# Nanobody replacements at an interface with alkyl hydroperoxide reductase C

The target is alkyl hydroperoxide reductase C from *Amphibacillus xylanus*.

Target sequence: SLIGTEVQPFRAQAFQSGKDFFEVTEADLKGKWSIVVFYPADFSFVCPTELEDVQKEYAELKKLGVEVYSVSTDTHFVHKAWHENSPAVGSIEYIMIGDPSQTISRQFDVLNEETGLADRGTFIIDPDGVIQAIEINADGIGRDASTLINKVKAAQYVRENPGEVCPAKWEEGGETLKPSLDIVGKI

Starting nanobody, numbered sequentially along the chain: QLQLVESGGGLVQAGGSMRLSCAASGFSSIYDMGWHRQAPGKQRELVAKIVLDITIYDDSVKGRFTISRDNTKNTVYLQMNSLKVEDTAVYYCAAMDREDYIPRLYWGQGTQVTVSS

Backbone model:
């Protein structure tokens, strides 16, 4: 599992609406919270619905200090063309990273070596570049971006409150637990 | 059974032209086709792609190369004009089969293009 590991070095070109192409590296995933959303292919059937779903949460994620990056093994040129030609993808404001070398997808352990495409993986990464949460879905199982808000809030809370944990279905302001031998088996 | 067969490569002088073709057979549903190239010591990179009716080009070839497709033959072409020594590479045809919403990327064996000064 990659949980608790630091992101490895990478260098890639990215597209973002309203900007010239620019470079993203692992250093961009440090100093702030990041979500990295992998998907198999541009110009596909299910991927635009998932990417649009993430866009619906983007304003709230930005308020939480989170930057969002999507990644596929298509190039940044293809990302731009997709953005220009798809109504769903055309609404996306977050950063779209191209991974044609498959380096990022392999480092995040989401590269399907038989297809040459990335799995549907979503990673929450803290300001030290350390992976805090991972969701990977099989083909045909779409992701629900609305669940990302509370996961980010929980990860942020735990980072700010060492020794506390957020239990199942935790919402901001809710009760947490402090693990100890006195509560093992009682909860 | 599933095959991508490139043809048309070879040696050409700088400033010259060359046309590559790639025929796809055994595919039930091809969504996109394109060309990639790999120069010695470099990673494979996109040259041009057709997705639906949309053409996409790497900036280094825009204006010099033209990709086109004959849907009746499942064949993609790359017309390369004003060739430069920097275009020397093995050119690979690529196609994506999207049957059953499980995409898979397929590659041809490649054809050498050598541009001499």
């Amino acid at each position: 599992s990659l949980i608790g590991t630091e992101v490895q070095p990478f260098r890639a070109q990215a597209f973002q609406s309203g900007k010239d192409f620019f470079e993203v590296t692992e250093a961009d995933l440090k100093g702030k919270w990041s979500i990295v959303v992998f998907y198999p292919a541009d110009f596909s059937f299910v991927c635009p619905t998932e990417l649009e779903d993430v866009q619906k949460e983007y304003a709230e994620l930005k308020k939480l200090g989170v930057e969002v990056y999507s990644v596929s093994t298509d190039t940044h040129f293809v990302h731009k063309a997709w953005h220009e030609n798809s109504p769903a993808v055309g609404s996306i404001e977050y950063i779209m990273i191209g991974d044609p070398s498959q380096t990022i997808s392999r480092q995040f352990d989401v590269l399907n070596e038989e297809t040459g495409l990335a799995d549907r993986g979503t990673f929450i990464i803290d300001p030290d570049g350390v992976i805090q949460a991972i969701e990977i879905n099989a083909d045909g199982i779409g992701r629900d971006a609305s669940t990302l808000i509370n996961k980010v809030k929980a990860a942020q809370y735990v980072r700010e409150n060492p020794g506390e944990v957020c239990p199942a279905k935790w919402e901001e302001g809710g009760e947490t637990l402090k693990p100890s031998l006195d509560i093992v088996g009682k909860i | 059974q599933l095959q991508l067969v490139e043809s048309g490569g070879g040696l050409v002088q700088a400033g010259g032209s060359m046309r590559l073709s790639c025929a796809a057979s055994g595919f039930s549903s091809i969504y996109d086709m394109g060309w990639h190239r790999q120069a010695p010591g470099k990673q494979r990179e996109l040259v041009a792609k057709i997705v639906l009716d949309i053409t996409i080009y790497d900036d280094s070839v825009k204006g010099r190369f033209t990709i086109s497709r004959d849907n009746t033959k499942n064949t993609v072409y790359l017309q390369m004009n004003s060739l430069k020594v920097e275009d020397t590479a093995v050119y690979y045809c690529a196609a994506m089969d999207r049957e059953d919403y499980i995409p898979r990327l397929y590659w041809g064996q490649g054809t050498q293009v050598t541009v001499s000064s």

Every structure and every verdict on binding here is a computed prediction, not a measurement.

## CDR2 and the neighbouring loops

The starting nanobody is the current lead, and the first candidate alters all three of its CDRs with Y31->H/I54->V/M96->E/I102->R. The result is a predicted loss. In the lead, I54 rests against target F43 and N85, and M96 against target A41 and L117, while Y31 and I102 only graze the surface. The candidate cannot be placed reliably, so its contacts are unknown and no single replacement takes the blame.

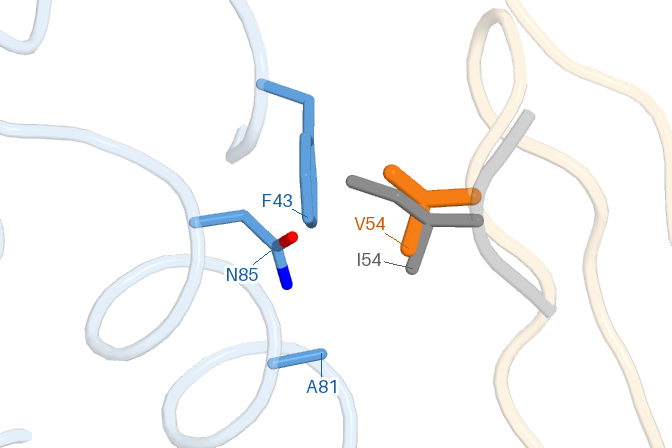
I54->V near target F43, A81 and N85, with the old side chain gray, the new one orange and target residues blue. These views use one predicted model apiece and draw its polar contacts as dashes; the text follows the consensus of the predictions, so the two can differ.

On its own, I54->V in CDR2 is expected to reduce affinity. Again no dependable binding mode emerges. Valine is one carbon smaller, which suggests that isoleucine's reach toward target F43 and N85 matters.

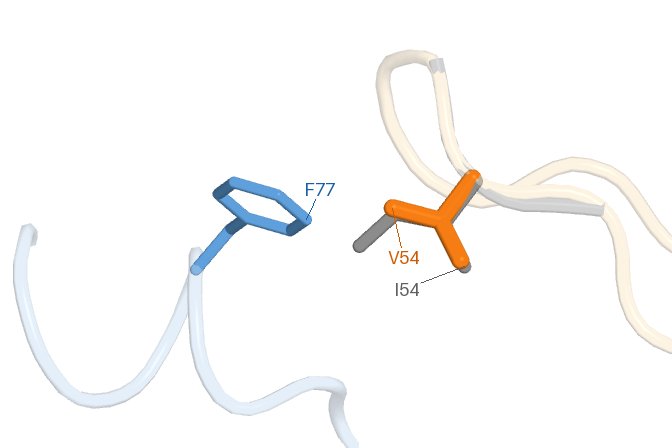
I54->V with target F77, the old binder laid onto the new pose.

Combining Y31->H/I56->V/R98->Y/P103->L leaves predicted affinity about the same. H31 meets target F43 and hydrogen-bonds to its backbone, but V56 gives up target F43 and A81. Y98 lacks the arginine's hydrogen bond to the target D42 backbone, and L103 only brushes target L117 and its surroundings. Gains and losses may cancel, and none of these replacements is kept.

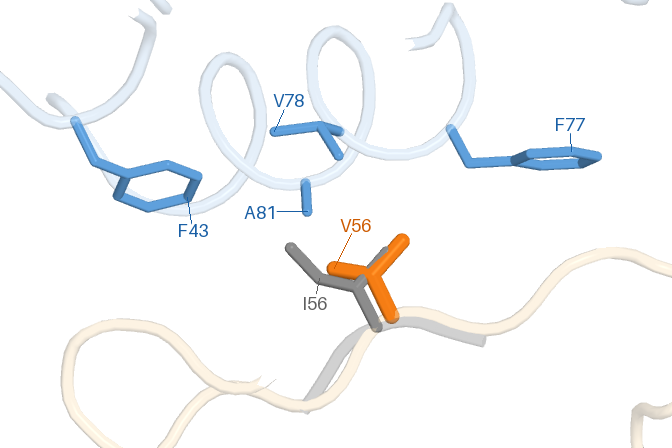
I56->V among target F43, F77, V78 and A81.

D58->L, in CDR2, makes no clear predicted difference and is set aside. Although leucine is hydrophobic, it only skims target F77, against which the aspartate sits. Binder K49 trades its salt bridge with target D74 for contact with target V78, and CDR3 adds packing against target A41 and F43.

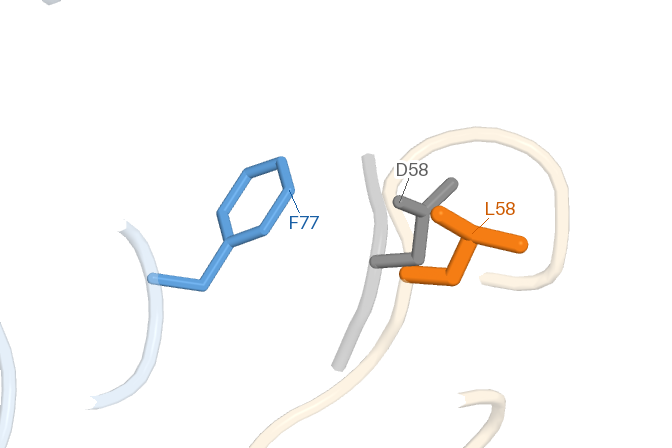
D58->L beside target F77.

## CDR3 and the target loops

L105->G is predicted to destabilize the complex. The backbone of binder L105 hydrogen-bonds to that of target T115, whereas the glycine candidate has no trustworthy placement. Glycine could make the same bond, so its flexibility or missing side chain may unsettle this end of CDR3.

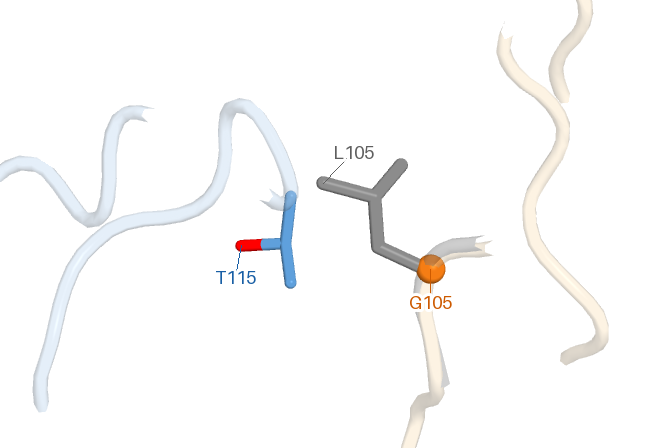
L105->G with target T115, the old binder superimposed on the new pose.

Next door, R104->K is neutral in the prediction. Arginine lies against target T115, while lysine only brushes T115 and L117. Other contacts shift, perhaps in compensation: binder L105 takes over from M96 at target L117, and framework Q43 reaches target S101. The current lead is unchanged.

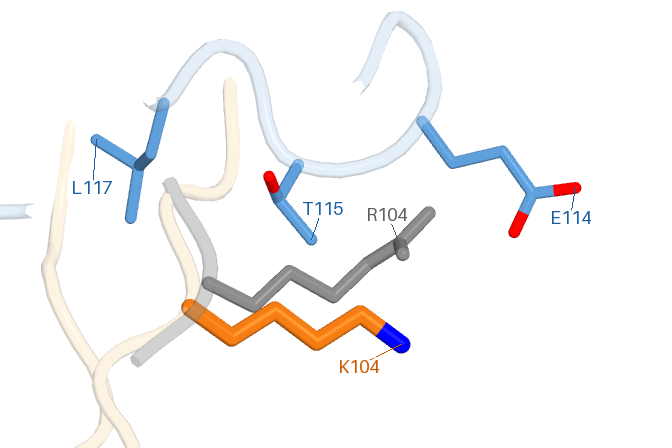
R104->K near target E114, T115 and L117.

The candidate I54->V/I56->V/R98->Y/D100->G gives a predicted loss. It trims both CDR2 isoleucines that touch target F43, removes the arginine bonded to target D42, and puts glycine at a position with no stable contact. Its pose is uncertain. I54->V, unfavorable alone, could be enough to explain the result.

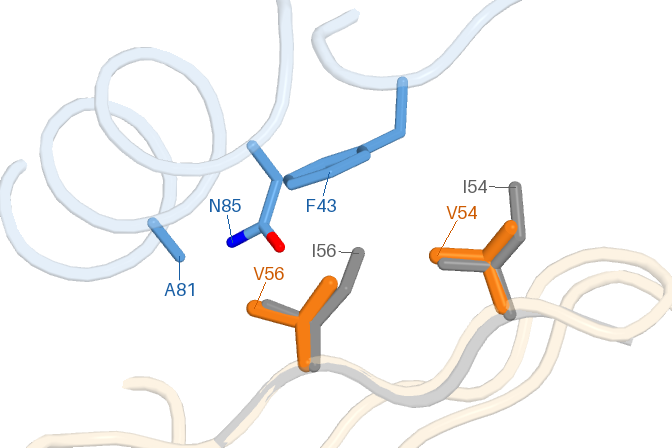
I56->V and I54->V with target F43, A81 and N85, the old binder laid onto the new pose.

Y31->H/R98->Y/I102->R/R104->Y is expected to enhance affinity, and this candidate becomes the current lead. Where I102 hardly reaches target D139, the longer, positively charged R102 forms a salt bridge with it. Y98 exchanges the hydrogen bond to target D42 for packing against the aromatic target F45. H31 bonds to the backbone of target F43, and Y104 covers target E114 as well as T115. This comparison alone cannot divide the credit.

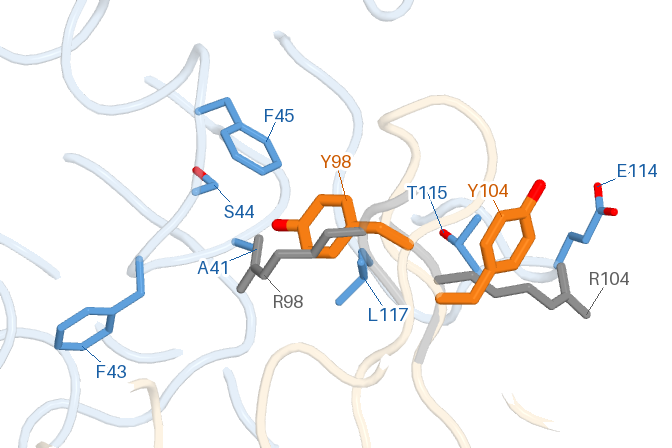
R98->Y and R104->Y with target residues including F43, F45, E114 and T115.

Reverting one position with Y104->R brings neither a predicted gain nor a loss. Both side chains lie along target E114 and T115, and arginine adds a salt bridge to E114. Such a bridge may do little more than repay the cost of taking charges out of water. Y104 stays in the lead, though it seems unnecessary for the preceding gain.

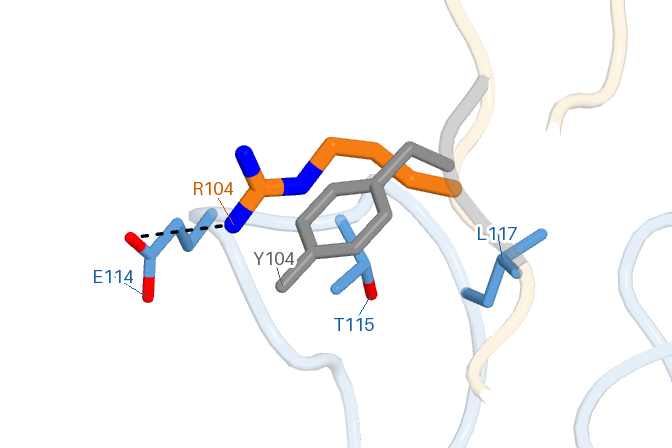
Y104->R beside target E114, T115 and L117.

## Around target F43 and F77

Tried alone, I56->V in CDR2 is predicted to destabilize the complex. Isoleucine spans target F43 and the helical residues F77, V78 and A81, while valine retains only F77 and V78. Binder Y98 also leaves target F45, and binder R102 loses its salt bridge. The earlier neutral candidate containing V56 came from a lead with neither contact to lose, which may explain the difference.

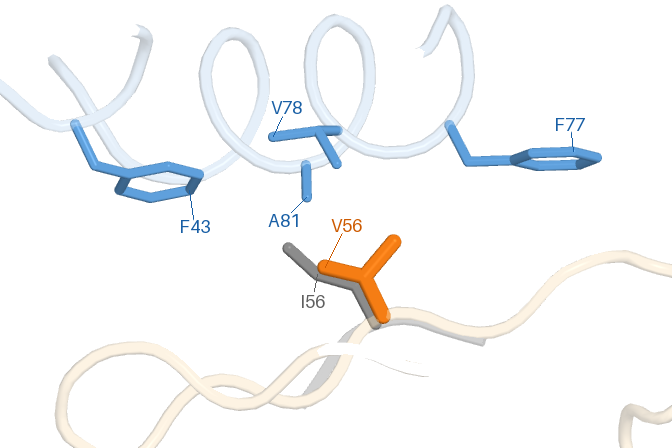
I56->V facing target F43, F77, V78 and A81.

With V51->F comes a large predicted loss. The small CDR2 valine sits against target F43, and the phenylalanine candidate finds no convincing pose. There is probably too little room for a ring here.

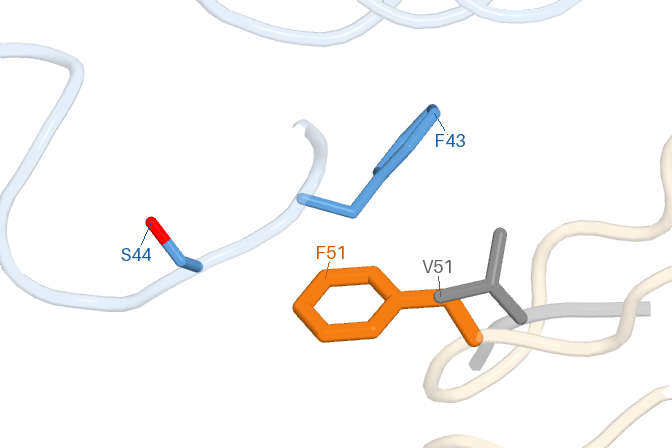
V51->F near target F43 and S44.

P103->M, in CDR3, is expected to leave affinity much as it is. Proline rests on target L117, whereas the flexible methionine lightly touches target A41, F43, S44, T115 and L117. Wider but looser contact apparently adds nothing, and proline stays.

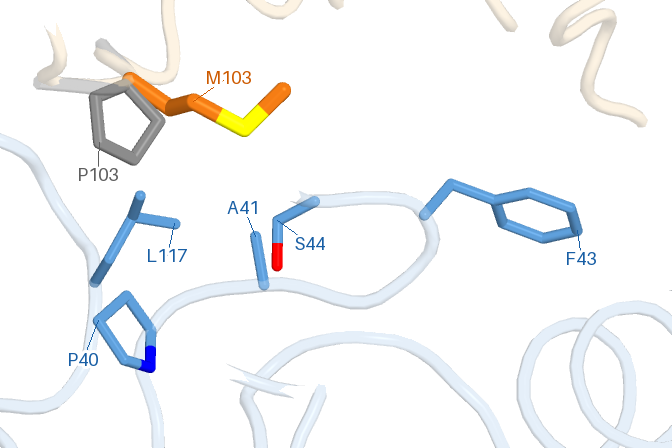
P103->M among target P40, A41, F43, S44 and L117.

Back in CDR2, D58->I produces a large predicted gain and joins the current lead. Both residues contact target F77, and binder M96 even loses target A41, so the contacts alone do not explain the gain. Plausibly, a nonpolar side chain suits the phenyl ring better than a carboxylate does. Since leucine brings no benefit in the starting design, isoleucine's branching near the backbone, or the replacements adopted since, may also matter.

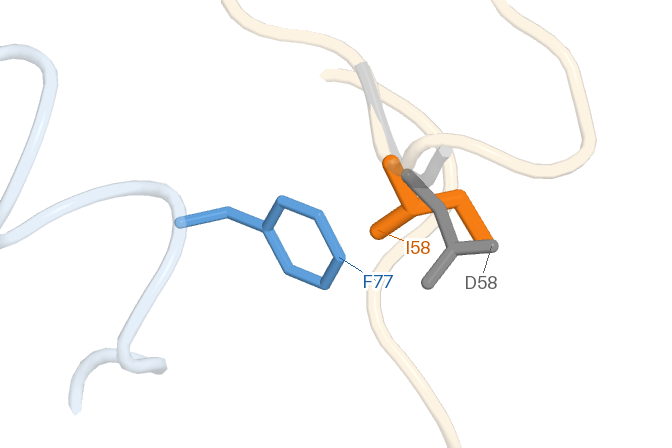
D58->I beside target F77.

The CDR1 reversion H31->Y is predicted to stabilize the complex and is carried forward. Histidine's hydrogen bond to the target F43 backbone disappears, and tyrosine only grazes that residue, while binder K49 gains contact with target V78. These changes offer no clear explanation, but they show that a modelled hydrogen bond need not be a net benefit.

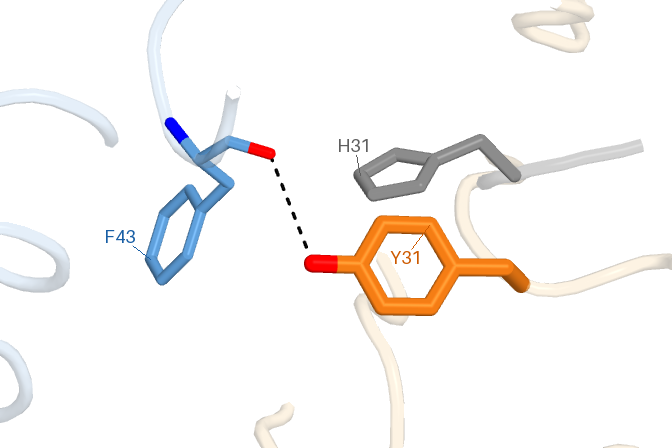
H31->Y next to target F43.

## Across the CDR2 and CDR3 contact surface

I54->V/I58->D/M96->E/P103->L is expected to reduce affinity sharply. In the current lead, I54 and I58 meet target F43 and F77 respectively, and M96 and P103 both meet target L117. The candidate has no reliable pose. Shortening I54 and placing acids beside nonpolar target residues are likely costs, though their shares cannot be separated.

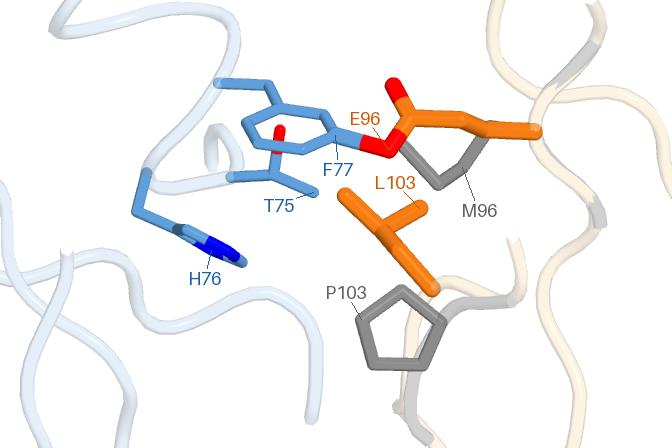
P103->L and M96->E with target T75, H76 and F77, the old binder superimposed on the new pose.

For I54->L/Y98->E/P103->D/Y104->R, the outcome is a large predicted loss. The new contacts cannot be established. Acids replace the residues lying against target F45 and L117, and leucine alters the shape presented to target F43. Any of these could hurt, while Y104->R, neutral by itself earlier, is a less likely cause.

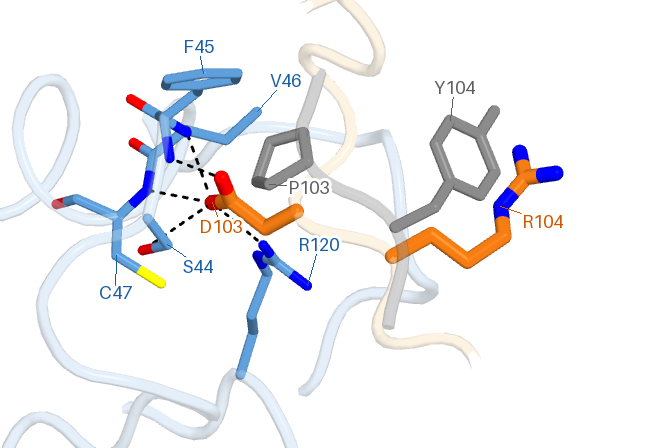
P103->D and Y104->R with target S44, F45, V46, C47 and R120, the old binder laid onto the new pose.

I56->M is predicted to destabilize the complex greatly. Methionine keeps target F43, V78 and A81 but loses F77, and a new salt bridge from binder R102 to target D119 does not rescue the candidate. Together with the valine result, this suggests that the site favors isoleucine's shape as well as its hydrophobicity.

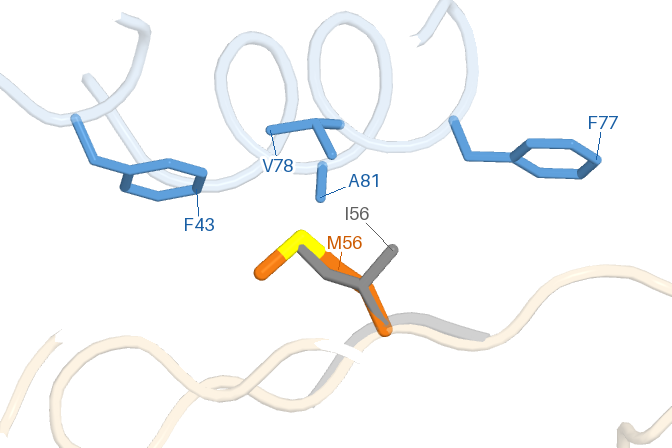
I56->M among target F43, F77, V78 and A81.

Restoring aspartate with I58->D causes a large predicted loss, so isoleucine remains. Contact with target F77 persists, and binder Y101 even gains target D139 and G140. This supports the inference that the chemistry next to F77 matters more than contact alone.

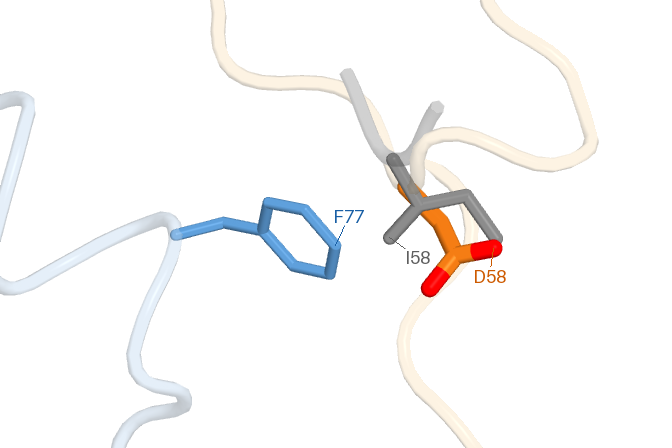
I58->D beside target F77.

## The whole interface

The best design carries D58->I/R98->Y/I102->R/R104->Y. It has a confidently modelled interface and shows a large predicted gain over the start.

Final sequence: QLQLVESGGGLVQAGGSMRLSCAASGFSSIYDMGWHRQAPGKQRELVAKIVLDITIYIDSVKGRFTISRDNTKNTVYLQMNSLKVEDTAVYYCAAMDYEDYRPYLYWGQGTQVTVSS

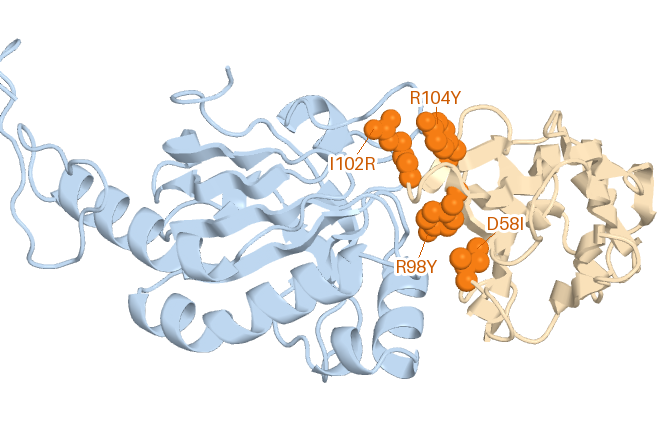
The final complex, with the target pale blue, the binder pale orange and side chains that differ from the start as orange spheres.

The predictions favor a closely fitted, nonpolar CDR2: small V51 and longer I54 against target F43, I56 spanning target F43 and the helix bearing F77, and I58 against target F77. In CDR3 they favor keeping L105, whose backbone pairs with target T115, and nonpolar residues at 96 and 103 beside target L117. Aromatic Y98 at target F45 and positive R102 at target D139 belong to a favorable combination, although neither is tested alone. Binder position 104 tolerates arginine, lysine or tyrosine, and position 31 does better with tyrosine than histidine.

They disfavor a bulky ring at binder position 51, valine at 54, valine or methionine at 56, aspartate at 58 and glycine at 105. Acids at 96, 98 and 103 appear only in unfavorable combinations, so they also call for caution.